A phenylalanine on a helix of the target, a GRAM domain-containing protein from Cryptosporidium, sits beneath a cluster of hydrophobic side chains from a minibinder. Nearby, the binder's third strand pairs with a target strand. All structures and binding outcomes here are computed, not measured.

Target: MSINPELMSHVDSDQLRPILKSDERILLTRGFVKFQLKSSNEKFQGYGSVIVTTNRIVLIRTGDIDKPSNFVSLELPLCNIDKVEFHQPILFPSYIEGIVKPTPNAMYSLPSISSWWISFYKGGCCTFIKCFFRIYRSVVHTQNVNDAKSKSLFEFLYLK

Starting binder: QIELTFTKDKKGHLVARLTIDQIENGRKIDIVMEVEFPDLNSSDSEQRKEFFEIALFLFELFR

The two are predicted to dock like this:
Amino acid sequence: MSINPELMSHVDSDQLRPILKSDERILLTRGFVKFQLKSSNEKFQGYGSVIVTTNRIVLIRTGDIDKPSNFVSLELPLCNIDKVEFHQPILFPSYIEGIVKPTPNAMYSLPSISSWWISFYKGGCCTFIKCFFRIYRSVVHTQNVNDAKSKSLFEFLYLK
Amino acid sequence: QIELTFTKDKKGHLVARLTIDQIENGRKIDIVMEVEFPDLNSSDSEQRKEFFEIALFLFELFR
């Protein structure tokens, strides 16, 4: 995961969105979320929007929960997400939570496993959940295929 | 590997829990969905429909 991935304004609006990588597409944009990420002794929290792409979740902060913050956005690479839980309690907004592993060799990556949650305080959770799990399943499958290929190449090069 | 359970909590609320615990090509997939329903007699039919819609979606996606 990373702090402050590159963003740009949408044409004809003040709406921020991530600068996409090659072959990356935005699948869903959802406003009115509260979110938090904890890593070691650091806590990044706020409210704003969440963007699901084919590669990552991007959280963009537009407001503060209880004290001022100076970060703009957070990136959660889908391939580093694990232990995902979705909860719908009786008297509270639905929320999704999980962990995210650090991105090796990333310039702005936090160094340890982080925990995160996203709360949908004005609804829209069902659409988000379907979009997220569909792409998450695809990313996990692709990663497993690539890991198998890399392991086979390693065995070929180093075990004969 | 996929399990759907219904229990009652201490306040009598129905708790529906779907767990997905799979191994795919050596990687563990571990997903939980948990929804709490109020009193069955005052139940929100839209909340139940939404739960089963999501649960069926996840079941089909990970089966």

Residues numbered up to 63 are the binder's, and all higher numbers mentioned are the target's. Each variant is built on, and compared with, the best design so far, called the incumbent.

## Variant 1

Do V32→Y and P38→I together compromise recognition of the target?

Prediction: Yes, recognition is compromised. On the third strand, Y32 keeps valine's backbone hydrogen bonds to V84 and F86 and its contact with E85, and also reaches H87. Loop position 38 only grazes I90 either way. These contacts do not explain the loss.

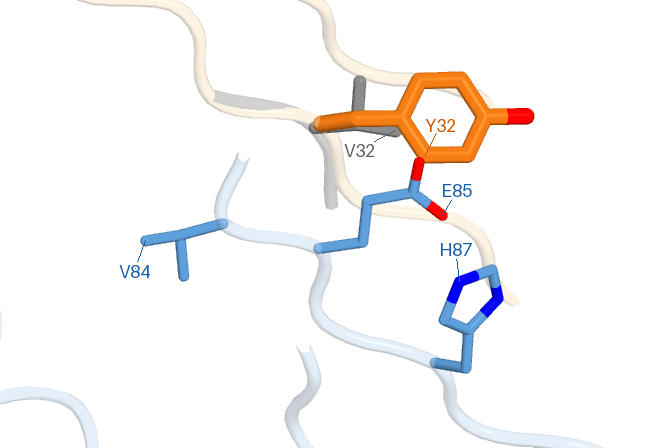
V32→Y near V84, E85 and H87, with the old side chain gray, the new one orange and target residues blue. Only one of the repeated predictions is pictured each time, with dashes for its possible hydrogen bonds; the text counts only contacts that most of the models share.

## Variant 2

If the incumbent acquires E24→K and Q47→M, which way does binding move?

Prediction: Probably nowhere. On the second strand, E24 has a salt bridge to R137 and a hydrogen bond to H141, whereas lysine merely rests against H141. Helix position 47 stays marginal to Q88. The salt bridge seems dispensable.

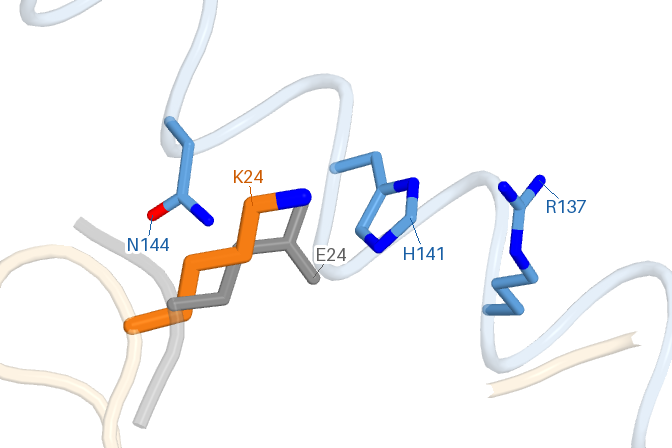
E24→K near R137, H141 and N144.

## Variant 3

Is M33→L likely to hurt the interaction?

Prediction: No, it probably stays the same. Both side chains lie against F86 from the third strand, suggesting that either hydrophobic shape serves.

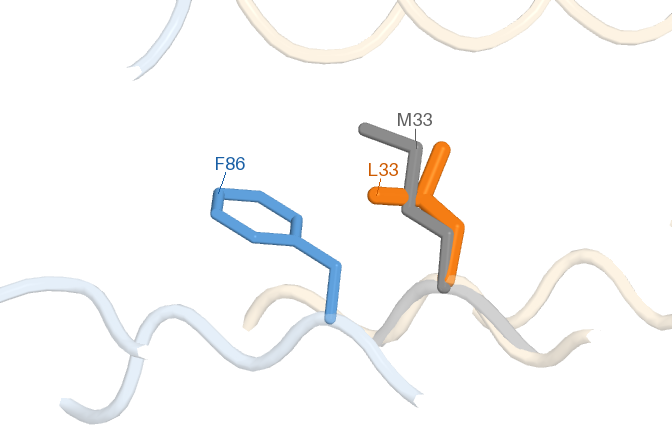
M33→L beside F86.

## Variant 4

Is the variant with I31→L and F57→A a weaker or stronger partner?

Prediction: Much weaker, it appears. In the incumbent, strand residue I31 meets F133, and helix residue F57 lies against K130 and R134. The variant has no reliable modelled placement, so its contacts are unknown. Lost hydrophobic packing is a plausible cause, but neither replacement can be singled out.

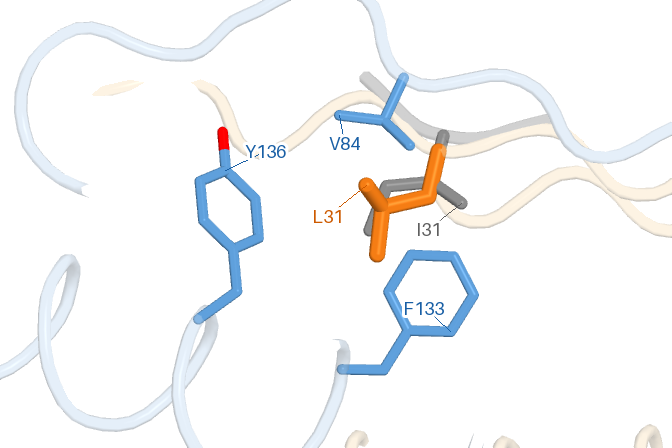
I31→L near V84, F133 and Y136.

## Variant 5

Does E34→P compromise recognition?

Prediction: Yes, recognition suffers. E34 makes backbone hydrogen bonds with F86 and Q88 and touches H87. Proline contacts only I90, and the bond between V32 and V84 and the E24 salt bridge vanish too. Lacking an amide hydrogen, proline probably disrupts the strand pairing.

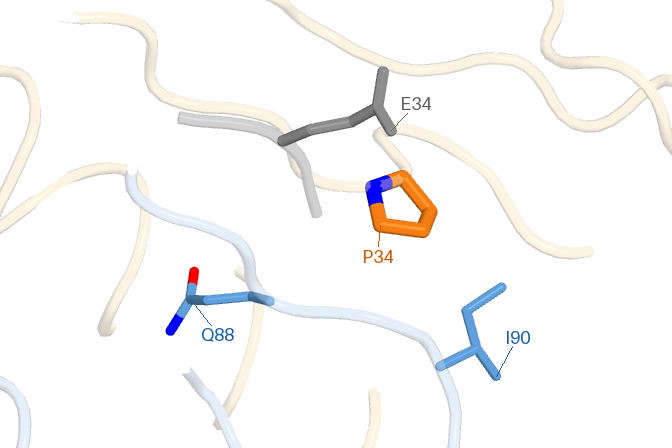
E34→P near Q88 and I90, with the old binder laid onto the new pose.

## Variant 6

Which way does binding move with V32→R?

Prediction: It most likely stays flat. Arginine preserves the backbone bonds to V84 and F86 and lies against E85, but forms no salt bridge with that acid, which may be why its charge brings no gain.

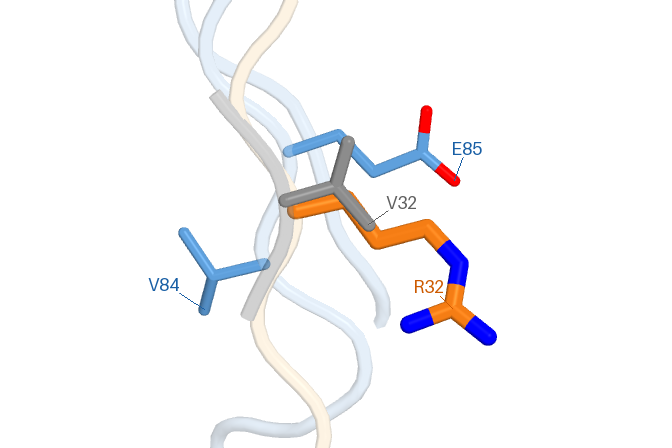
V32→R beside V84 and E85.

## Variant 7

Would you expect D30→E to hurt the interaction?

Prediction: No, it should help. D30, on the third strand, only brushes K83 and V84. The longer glutamate settles against K83, and its backbone hydrogen-bonds to V84. Extended strand pairing plausibly outweighs the new proximity to negatively charged D82. This variant becomes the incumbent.

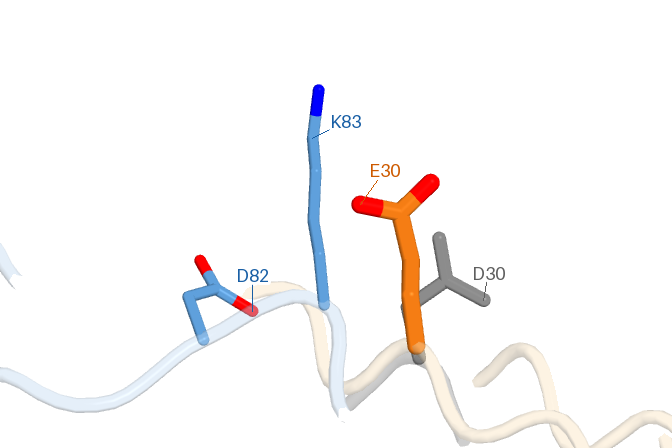
D30→E beside D82 and K83.

## Variant 8

Is the F62→D variant a weaker or stronger partner?

Prediction: Far weaker, it appears. F62, near the end of the binder's helix, leans on R137. Aspartate might seem a match for arginine, yet no dependable complex emerges. A short, charged group probably cannot replace the ring's nonpolar packing.

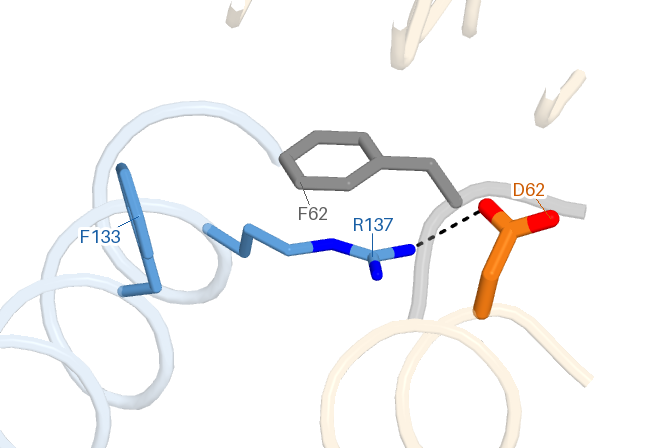
F62→D near F133 and R137.

## Variant 9

Do E30→Q and E50→M compromise recognition?

Prediction: No, recognition is essentially unaffected. Q30 keeps the backbone bond to V84, shedding both the like-charge encounter with D82 and the K83 contact. On the helix, M50 exchanges a hydrogen bond to Q88 and contact with C126 for packing against F86 and Q88. Gains and losses may cancel.

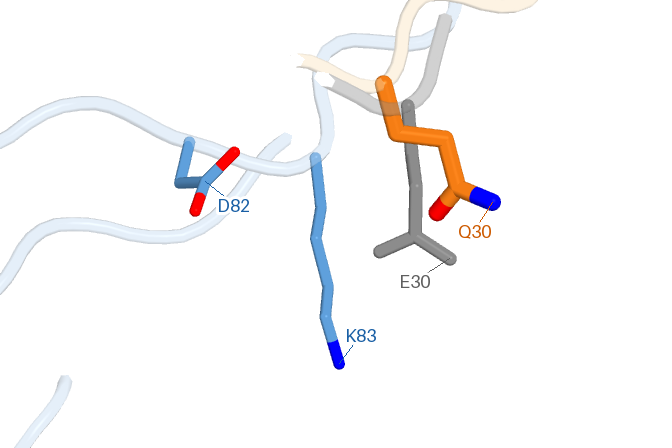
E30→Q beside D82 and K83.

## Variant 10

If the incumbent acquires E34→Q, where does binding go?

Prediction: Upward, most likely. Unlike proline, glutamine retains the backbone bonds to F86 and Q88 and the H87 contact. Farther off, R27 gains a salt bridge to D82, and E24 and N25 engage N144. Removing a charge near the acidic E85 may help, though the unchanged local contacts leave the cause uncertain. Q34 joins E30 in the incumbent.

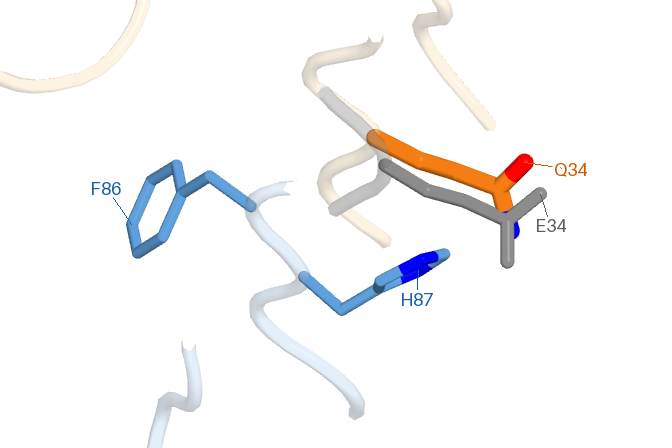
E34→Q beside F86 and H87.

## Variant 11

Is F57→Q likely to hurt the interaction?

Prediction: No, it probably stays the same. Glutamine gives up the ring's contact with R134 but still lies along K130 and hydrogen-bonds to its backbone. I31 and I54 also gain contacts, perhaps compensating. An aromatic ring seems optional here.

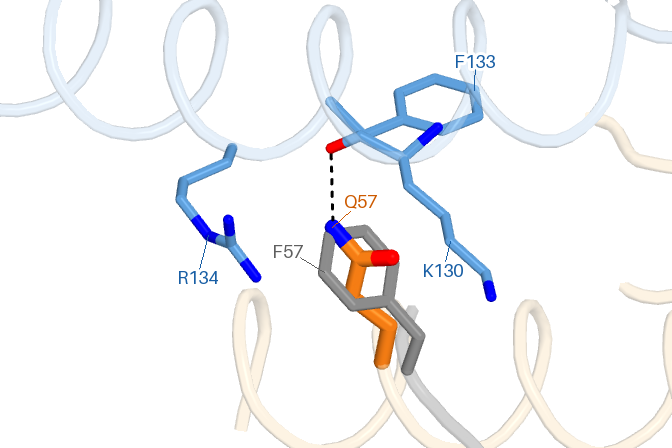
F57→Q near K130, F133 and R134.

## Variant 12

Do N25→H and R27→F make a weaker or stronger partner?

Prediction: Much weaker, it appears. R27, on the third strand, hydrogen-bonds to the backbones of C79 and I81, pairs with D82, and touches V140 and N144. Phenylalanine holds no lasting contact, loop residue H25 only skims H141 and N144, and E30 loses hold of K83 and V84. Losing arginine's network is the likelier cause, although the replacements are not separated.

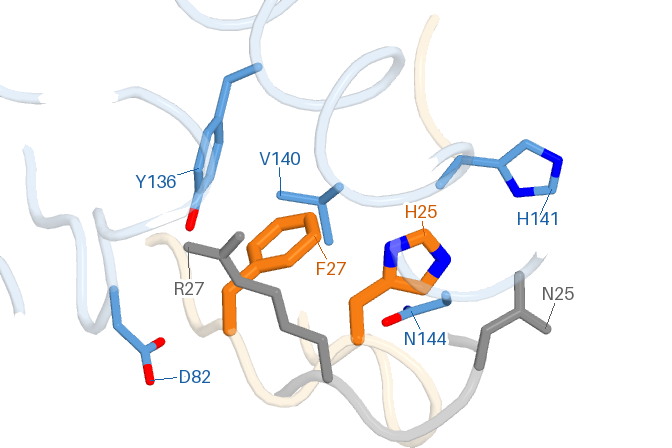
R27→F and N25→H near D82, V140, H141 and N144, with the old binder laid onto the new pose.

## Variant 13

Do V35→R and I54→L compromise recognition?

Prediction: No, recognition improves. Strand position 35 touches Q88 before and after. Helix position 54 shifts from F86 and C126 to C126 and K130, while E50 and E53 lose their contacts with the latter pair. Leucine may fit better between the helices, but the credit cannot be divided. Both replacements enter the incumbent.

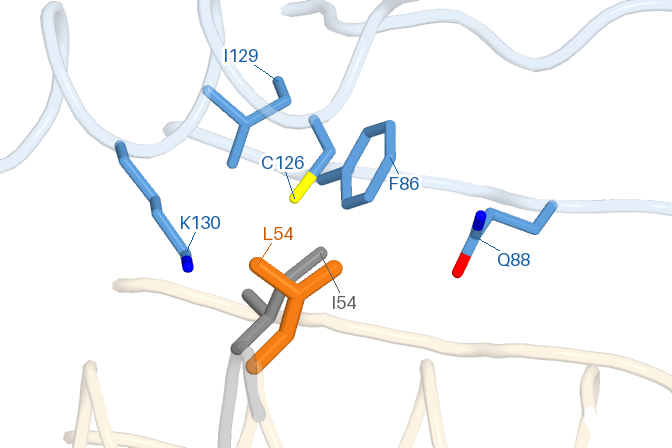
I54→L among F86, Q88, C126, I129 and K130.

## Variant 14

Which way does binding move with R27→E and L54→F?

Prediction: Sharply downward, most likely. E27 loses arginine's whole network and sits near the like-charged D147. F54 leaves C126 and K130 and scarcely reaches Q88, and E24 loses its polar contacts. Charge reversal, an oversized ring or both could be responsible.

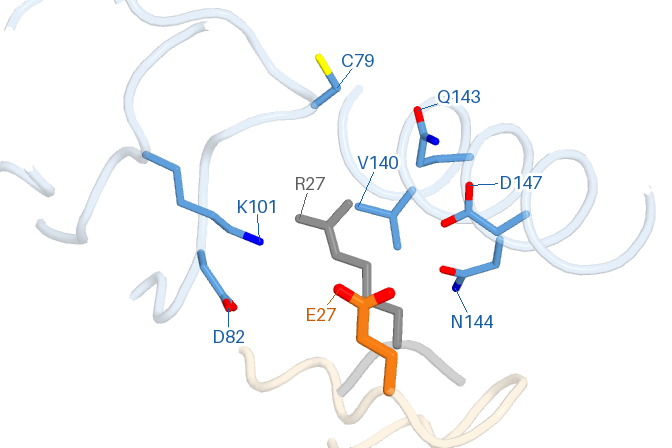
R27→E near C79, D82, K101, V140, N144 and D147.

## Variant 15

Would you expect V32→N to hurt the interaction?

Prediction: Yes, it likely does. The backbone bonds to V84 and F86 and the E85 contact persist, though R27 loses its salt bridge to D82. Asparagine's low strand propensity could contribute, but that would not explain the earlier tyrosine variant, so this position's preference remains unclear.

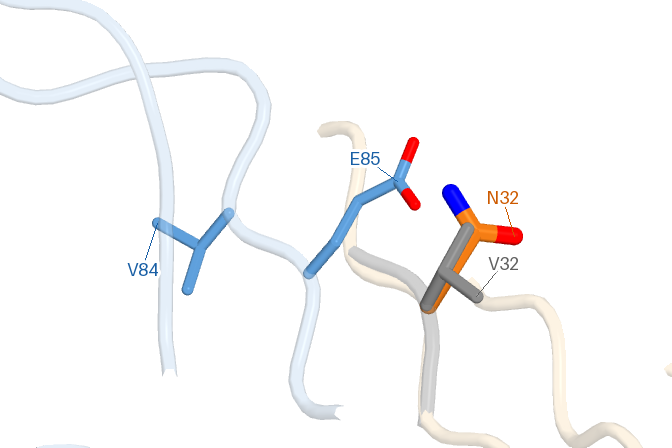
V32→N beside V84 and E85, with the old binder laid onto the new pose.

## Variant 16

Is the E24→I variant a weaker or stronger partner?

Prediction: Apparently neither. Isoleucine trades polar bonds with R137, H141 and N144 for packing on V140 and H141. As with lysine, the result suggests that this position tolerates varied chemistry.

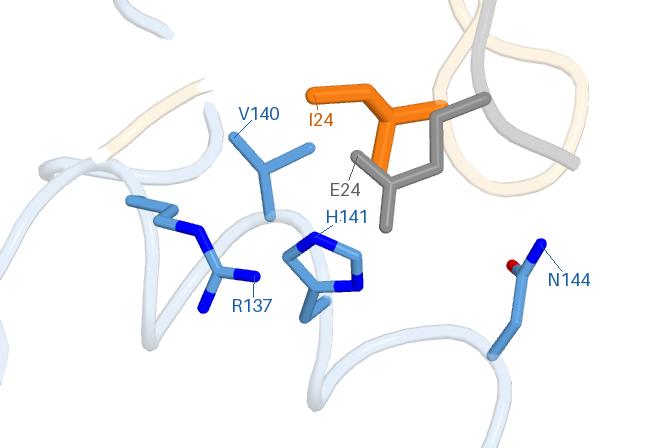
E24→I near R137, V140, H141 and N144.

## Variant 17

Do Q1→G and P38→F compromise recognition?

Prediction: No, recognition is about the same. Position 1 makes no lasting target contact in either form. F38 keeps proline's contact with I90 and adds L91, while E36 gains a hydrogen bond to the I90 backbone. E24 and N25 let go of N144, possibly offsetting these gains.

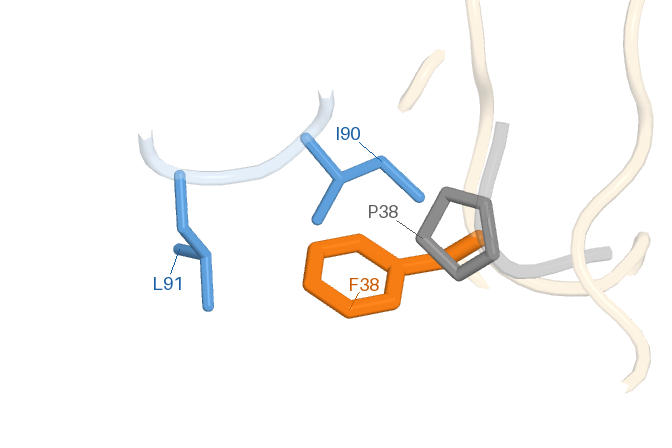
P38→F beside I90 and L91.

## Variant 18

If the incumbent acquires P38→F alone, where does binding go?

Prediction: Probably nowhere. The L91 contact and the E36 hydrogen bond reappear, this time with no loss at N144. Extra contact at this edge of the site seems to add little.

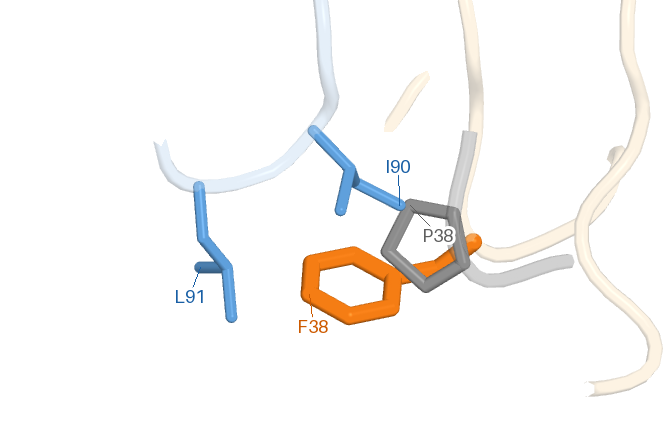
P38→F as a single replacement, beside I90 and L91.

## What the target wants

The best design is variant 13, carrying D30→E, E34→Q, V35→R and I54→L. Its modelled interface is confident, and it is predicted to bind far better than the starting binder.

Final binder: QIELTFTKDKKGHLVARLTIDQIENGRKIEIVMQREFPDLNSSDSEQRKEFFELALFLFELFR

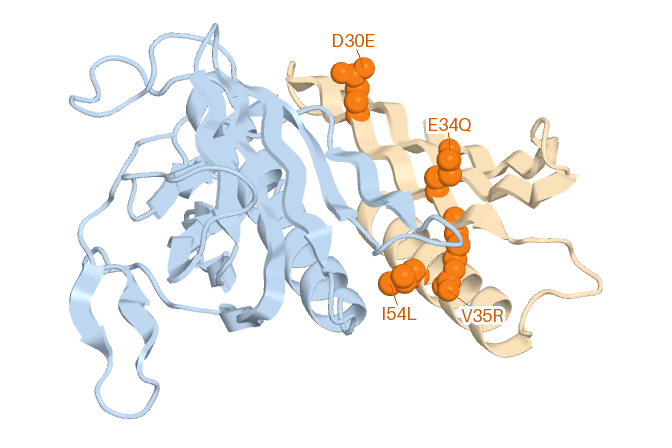
The final complex, with the target pale blue, the binder pale orange and side chains that differ from the start as orange spheres.

The predictions favor an unbroken binder strand from positions 30 to 36, paired with the target's V84, F86 and Q88. Glutamate beats aspartate at 30, glutamine beats glutamate at 34, and valine or arginine suits 32. They also favor keeping R27, with its hydrogen bonds to C79 and I81 and its salt bridge to D82, although it is only ever replaced alongside another residue.

Against the target's helix, the favored design places hydrophobic I31, L58 and L61 on F133, and F62 on R137. L54 beside C126 and K130 is favored together with R35. Positions 24, 33, 38 and 57 each accept an alternative with little predicted change.

The predictions argue against proline at 34, asparagine at 32 and aspartate at 62. They also disfavor the pairs Y32 with I38, L31 with A57, H25 with F27, and E27 with F54.